The target is a bacterial BFN domain-containing protein. The site is a largely hydrophobic surface formed by several strands, their adjoining loops and a C-terminal helix, with charged residues around it.

Target sequence: MYKEAKYITTIPGNDRKTAYLLCKNPKILVPMELKDESNFFYPDLCTIFRHILTTLRAEVVSSKIYKLQDGAFYTYLTLKQERKFTDINIPPVVALKICRMLDTPIFIDEKIIKNLGFFVSREMIENALKDSTKDH

Starting minibinder (63 residues): MSISKLEFKVFIEVVKNPGSDDKSFLEDMSEEERKIYKEFKKVYTKEELIETLKTMREVFDED

Here is the predicted structure of the unmutated complex.
Amino acid sequence: MYKEAKYITTIPGNDRKTAYLLCKNPKILVPMELKDESNFFYPDLCTIFRHILTTLRAEVVSSKIYKLQDGAFYTYLTLKQERKFTDINIPPVVALKICRMLDTPIFIDEKIIKNLGFFVSREMIENALKDSTKDH
Amino acid sequence: MSISKLEFKVFIEVVKNPGSDDKSFLEDMSEEERKIYKEFKKVYTKEELIETLKTMREVFDED
Repeated sequence: MYKEAKYITTIPGNDRKTAYLLCKNPKILVPMELKDESNFFYPDLCTIFRHILTTLRAEVVSSKIYKLQDGAFYTYLTLKQERKFTDINIPPVVALKICRMLDTPIFIDEKIIKNLGFFVSREMIENALKDSTKDH
Repeated sequence: MSISKLEFKVFIEVVKNPGSDDKSFLEDMSEEERKIYKEFKKVYTKEELIETLKTMREVFDED
């Protein structure tokens, strides 16, 4: 079973980066450690990818984070071409950037959410935002 | 507590305490949390952290 999530941010650390995705229901924040430093993001790749989609009359529908194995996350990107749906495996870093660029849904397997996720409350977020604006 | 949960805790504390010159909030942090704080200061502005929280709030607002 999959739950829809939003890619929030990537937080760098000393020797690793962690992407955070927030599941919509229930509100659970899921950390996704990026074990391999992605030199994959090149500024022109997004432009090239949009060109390829346009040329093929295809669109990105969603992505699914479907497996965690040996510390690595595995992700499909779902494409629609006319009336056909095709899933392609792509690196999670790339999927997150594409989905953010195209504002497409991201889904996470429930087993991953149960394994790694932790609850977040609206109150915690609202209180932090209120405190940040009360500074003089 | 996992390292990722600690990272998020530190993130929230930085946003909540806009007077980051106040040494007292650092005194309540463990050594591991302080290390995370140092990395955040290298990478993020406070404004970027606030925008991240606004993004999270939008997810709650979509309900």

Initially, binder helix 1 lies against target Y20 and F118, helix 3 meets target I11 and P12, and helix 4 covers target L22, I125 and L129. All structures and binding outcomes here are computational predictions, not measurements. Each variant is compared with its parent, the best design up to that point, and all replacements are in the binder.

## Variant 1: E39K, D61N

Together, E39K and D61N are predicted to be harmless but no help, so the parent stays. Binder residue 39 trades contact with target N14 for a hydrogen bond to the P12 backbone. At position 61, a salt bridge to target R122 becomes a neutral amide's hydrogen bond. The changes may offset each other, or both may matter little.

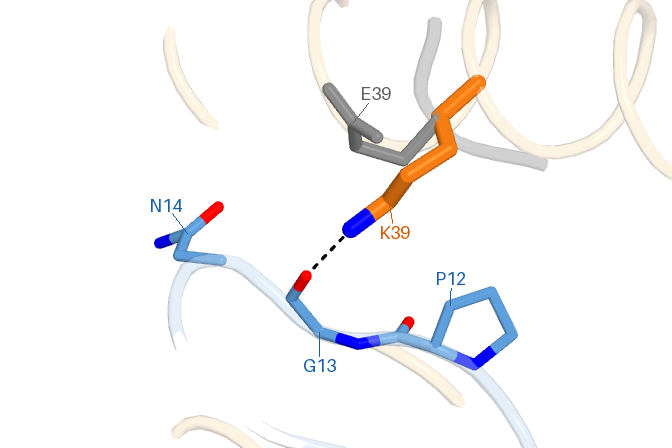
E39K beside target P12, G13 and N14, with the old side chain gray, the new one orange and target residues blue. Here and below, any dashes link polar atoms that lie close in one sampled model; the description keeps to bonds found in a majority of the models.

## Variant 2: F8L, K54R

The predicted effect of F8L with K54R is neutral, and neither is kept. In helix 1, leucine retains the ring's contacts with target L29 and F118 and exchanges M124 for Y20 and P31, suggesting that aromaticity is dispensable here. Binder R54 only grazes target L129, against which the lysine rested.

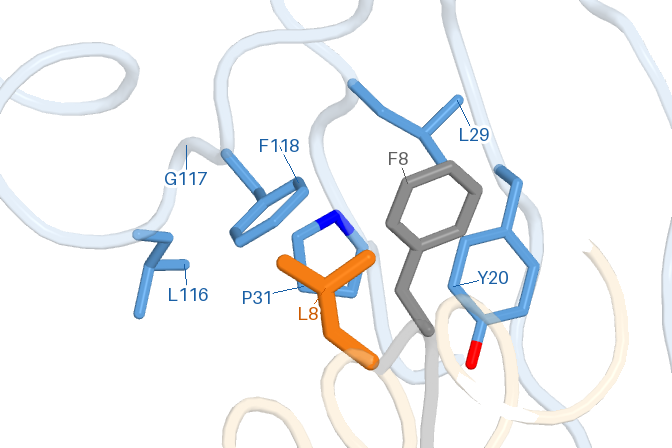
F8L among target Y20, L29, P31 and F118, with the old binder superposed on the new pose.

## Variant 3: S4P, K5E

S4P and K5E are predicted to boost binding, and both are carried forward. Proline keeps serine's backbone hydrogen bond to target Y20 and its packing against Y20 and P31. Glutamate, like lysine, rests on target F118. These contacts do not explain the gain, although proline and acidic residues generally suit the start of a helix and may stabilize helix 1.

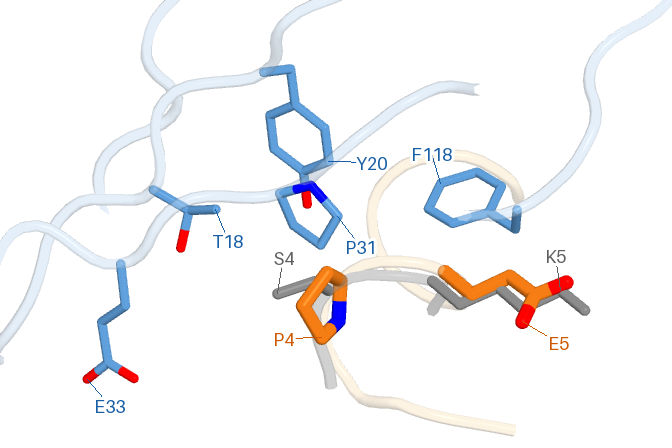
S4P and K5E near target Y20, P31 and F118.

## Variant 4: P4M, F60Y

Combining P4M with F60Y is predicted to be harmful, so the parent is retained. Binder M4 packs against target T18 in place of Y20. In helix 4, Y60 hydrogen-bonds to the backbone of target V120 but loses the backbone bond to R122. A hydroxyl may fit poorly here, though removing the proline could also be responsible.

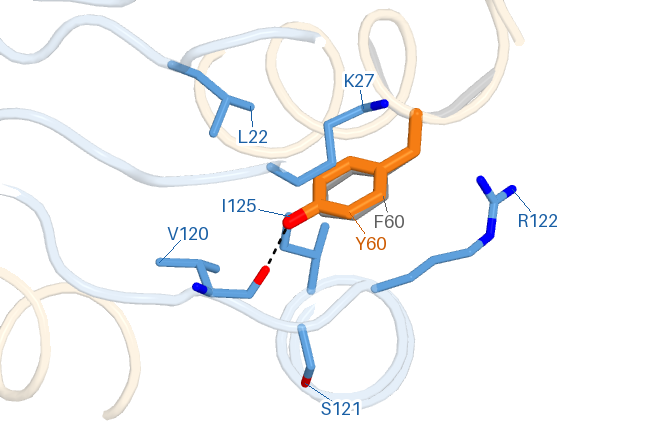
F60Y among target L22, K27, V120, R122 and I125.

## Variant 5: E5K, F8K

For E5K with F8K, the predicted effect is negative, and both are discarded. Binder F8 touched target L29, F118, V120 and M124, whereas K8 reaches only F118. Binder K5 has no stable partner, and the hydrogen bonds from P4 and E7 to target Y20 disappear. A charge facing this hydrophobic patch plausibly unseats helix 1.

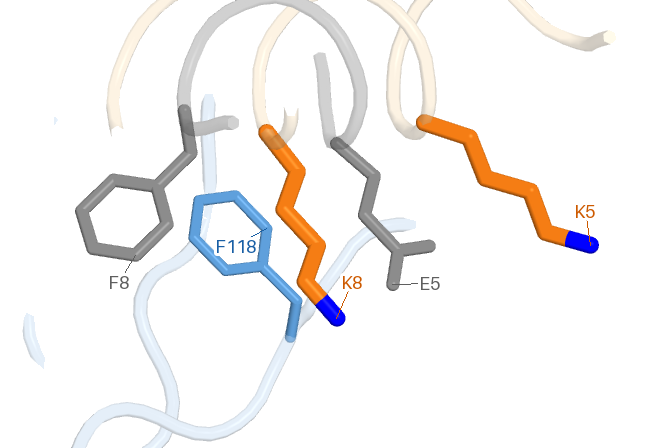
F8K and E5K near target F118, with the old binder superposed on the new pose.

## Variant 6: L53Y, E62L

The replacements L53Y and E62L are predicted to diminish binding and are not adopted. Binder Y53 leaves target I125, reaching H136 and hydrogen-bonding to the L129 backbone. Residue 62 gives up its salt bridge with target K24 and lies against the target's C-terminal helix instead. The whole pose shifts, making the loss hard to assign.

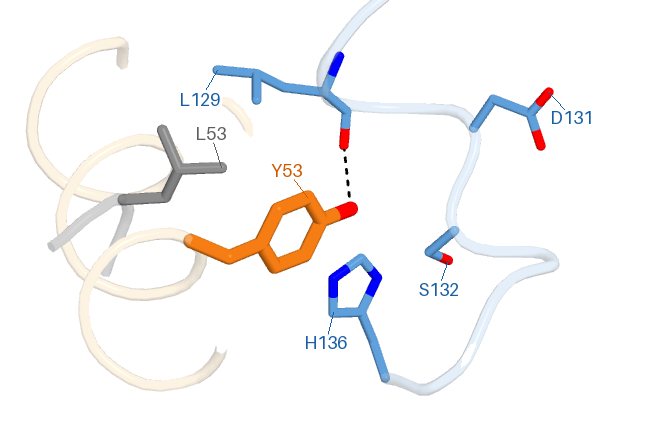
L53Y near target L129, S132 and H136, with the old binder superposed on the new pose.

## Variant 7: F8E, E62D

F8E with E62D is predicted to be very harmful, and the parent stands. Of its former hydrophobic partners, binder residue 8 keeps only target F118, while binder P4 detaches from target Y20 and P31. The shorter D62 loses the salt bridge to target K24. The cost of burying a carboxylate at position 8 probably contributes.

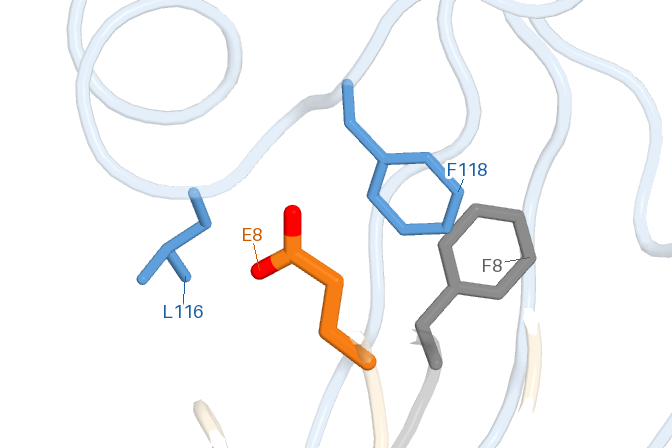
F8E beside target L116 and F118, with the old binder superposed on the new pose.

## Variant 8: P18I, Y44F

Two loop replacements, P18I and Y44F, have a positive predicted effect and enter the parent. Binder I18 rests against target S132, whereas proline only brushed H136. Without its hydroxyl, residue 44 loses a hydrogen bond to the target T10 backbone but adds I11 to its contact with P12. Better packing at either position may outweigh the lost bond.

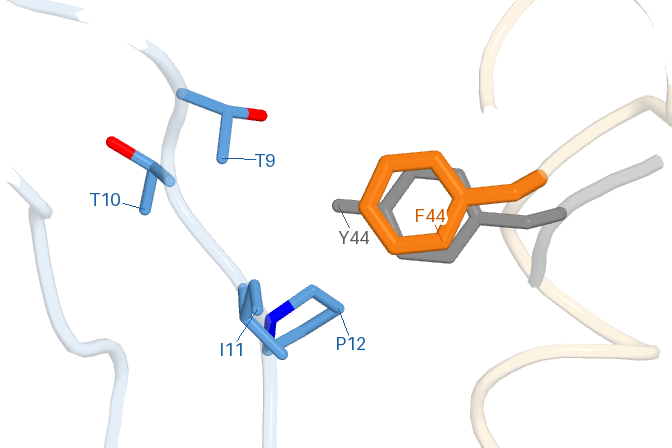
Y44F beside target T9, T10, I11 and P12.

## Variant 9: E39K, F60L

Pairing E39K with F60L is predicted to be helpful, giving a new parent. Binder K39 again bonds to the target P12 backbone. L60 stays against target K27 and R122 but moves from V120, S121 and I125 toward L22 and K24. The neutral result of variant 1 hints that the leucine matters more, but neither replacement is tested alone.

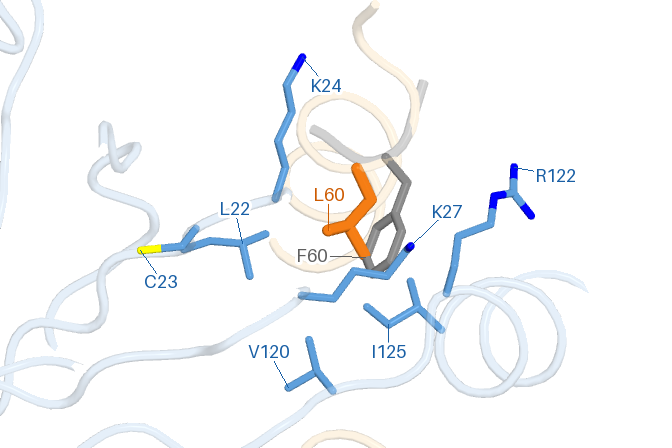
F60L among target L22, K24, K27 and R122.

## Variant 10: F8M, F40I

With F8M and F40I, the predicted effect is positive, and both are kept. Binder M8 holds target L29 and F118 and gains Y20 while releasing V120 and I125. I40 largely withdraws from target I11, which binder F11 now contacts. Flexible methionine and a smaller residue 40 may together let helix 1 settle against the strands.

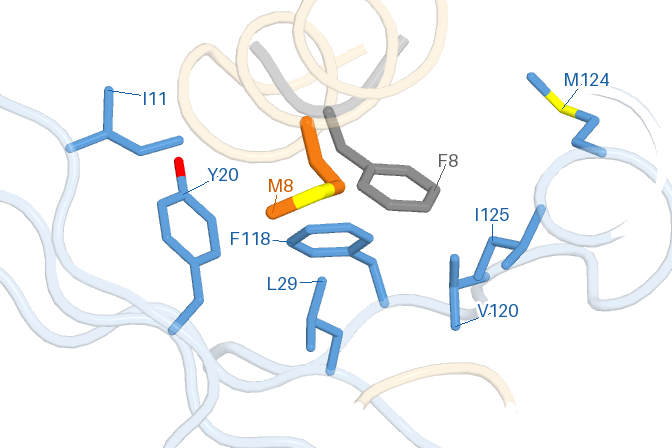
F8M among target I11, Y20, L29 and F118.

## Variant 11: F44W, L53W

Introducing F44W and L53W is predicted to diminish binding sharply, so neither is retained. Binder residue 44 moves from target I11 to P12, and residue 53 from target I125 and L129 to A128 and D131. The pose shifts as well, suggesting that one or both indole rings are too bulky.

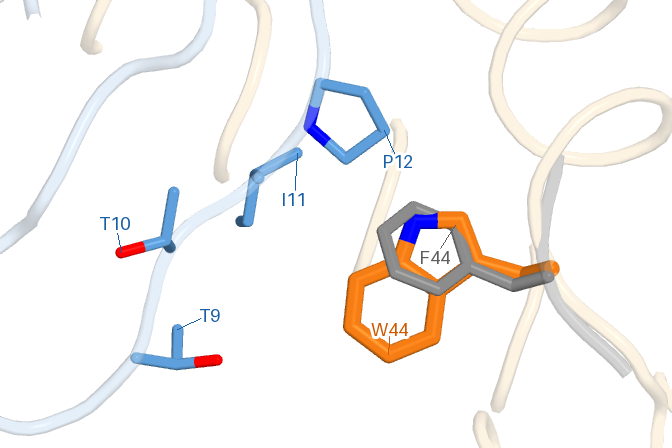
F44W near target I11 and P12, with the old binder superposed on the new pose.

## Variant 12: E7D, V59L

E7D and V59L leave predicted binding about the same, and the parent is unchanged. The shorter binder D7 loses its hydrogen bond to target Y20, while L59 preserves valine's contacts with target K6, L22 and K27, though not K24. New hydrogen bonds from binder E32 and K39 to target N14 may compensate.

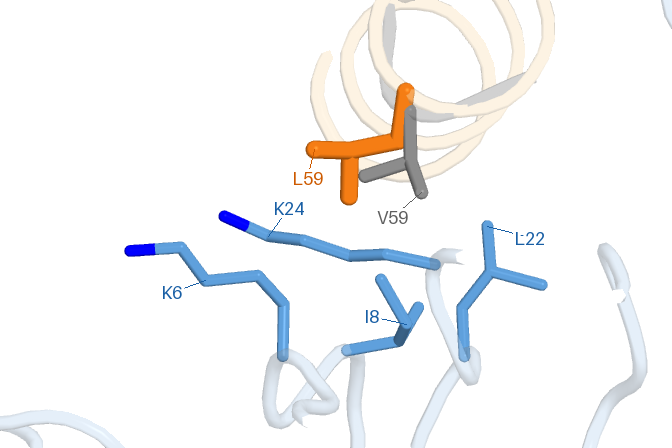
V59L among target K6, I8, L22 and K24.

## Variant 13: K39H, R57W

The pair K39H and R57W is predicted to be harmful and is dropped. Binder H39 keeps the hydrogen bond to target P12 but not the packing. W57 lies against target R122, E126 and L129, yet cannot reproduce arginine's salt bridge with E126. That lost charge pair is a plausible cause.

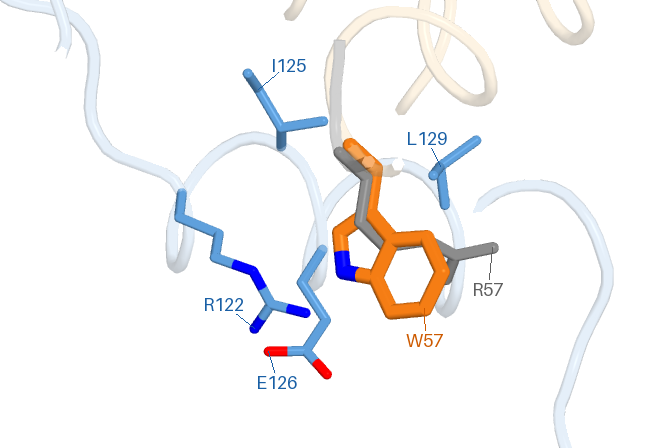
R57W beside target R122, E126 and L129.

## Variant 14: E5W, E62D

E5W plus E62D has a negative predicted effect, leaving the parent in place. Binder W5 still touches only target F118. D62 keeps the salt bridge to target K24 this time, but binder residues 59 and 62 lose their backbone hydrogen bonds to K27. The shorter acid may pull the tail out of position, although tryptophan could also contribute.

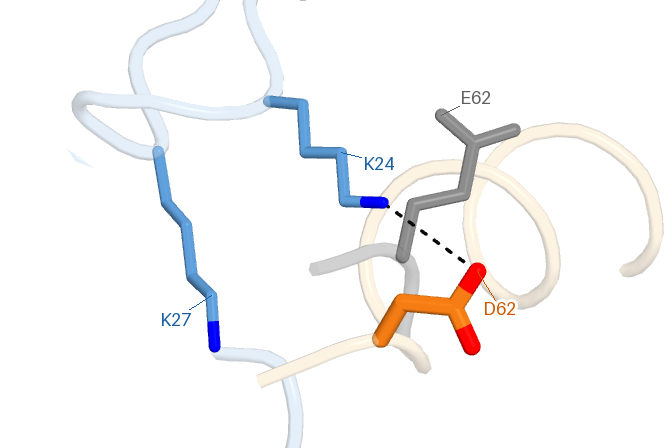
E62D beside target K24 and K27.

## Variant 15: S20H, T55Q

S20H and T55Q are predicted to be harmless, with no clear gain, and are not carried forward. In a binder loop, H20 hydrogen-bonds to target H136, where serine had no lasting contact. Q55 loosens threonine's packing against target K6. These apparently peripheral changes may cancel.

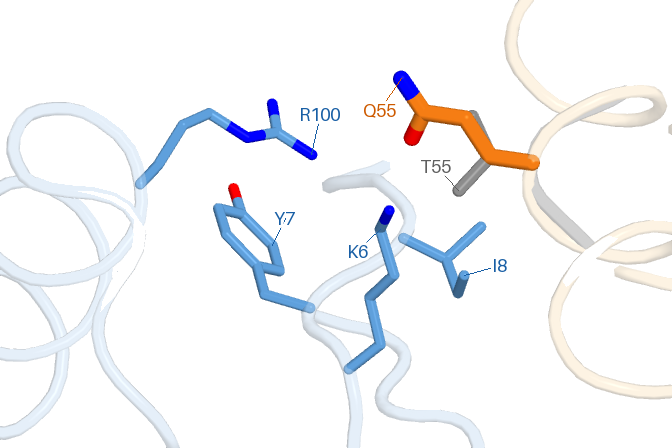
T55Q near target K6, Y7, I8 and R100.

## Variant 16: F44M, L53F

The predicted effect of F44M with L53F is strongly negative, and both are rejected. Binder M44 only skims target I11, and K39 loses its hold on target P12. F53 keeps target I125 and L129 and adds A128, so its own contacts do not explain the loss. Its bulk, or removal of the ring at position 44, may loosen the binder from the strand.

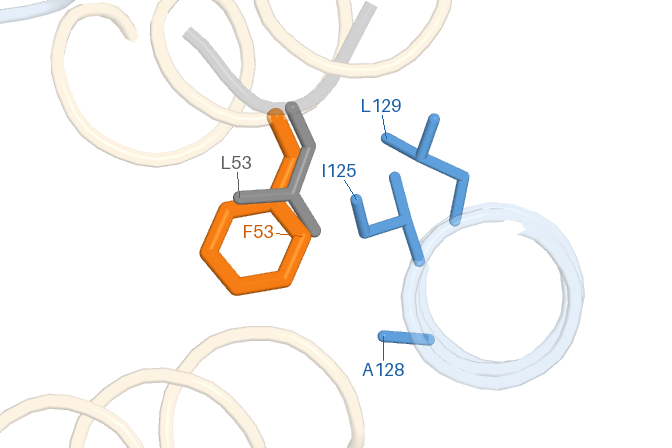
L53F beside target I125, A128 and L129.

## Final design and target preferences

The best design is variant 10, which carries S4P, K5E, F8M, P18I, E39K, F40I, Y44F and F60L. Its predicted binding is far better than that of the starting design, and its interface is modelled with confidence.

Final sequence: MSIPELEMKVFIEVVKNIGSDDKSFLEDMSEEERKIYKKIKKVFTKEELIETLKTMREVLDED

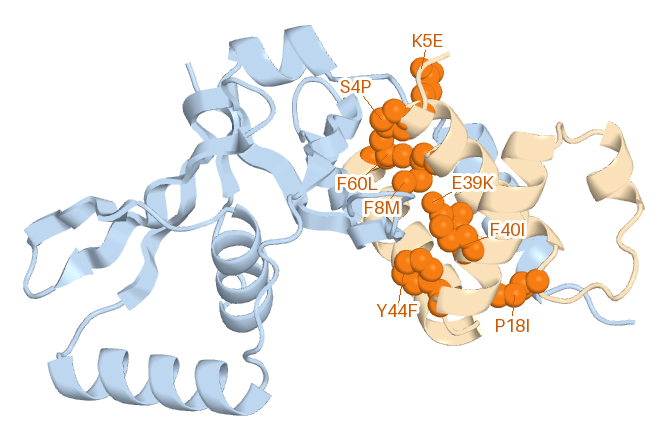
The final complex, with the target pale blue, the binder pale orange and side chains that differ from the start as orange spheres.

Because replacements come in pairs, preferences at single positions are inferences. The predictions favor a hydrophobic center of moderately sized side chains: binder M8 against target Y20, L29 and F118, L53 against I125 and L129, and L60 against L22 and V120. Binder M56, never varied, lies among them. Proline at position 4 and glutamate at 5 are favored together, as are isoleucine at 18 and phenylalanine at 44, the latter resting on target I11.

At the rim, the predictions favor long, complementary charged side chains, with binder R57 paired to target E126 and binder E62 to target K24. The polar contacts at binder positions 7 and 61 appear more forgiving. The predictions argue against a charge at position 8, an aromatic ring at 53, and shortening or removing the acid at 62, since every variant with one of these changes fares worse than its parent.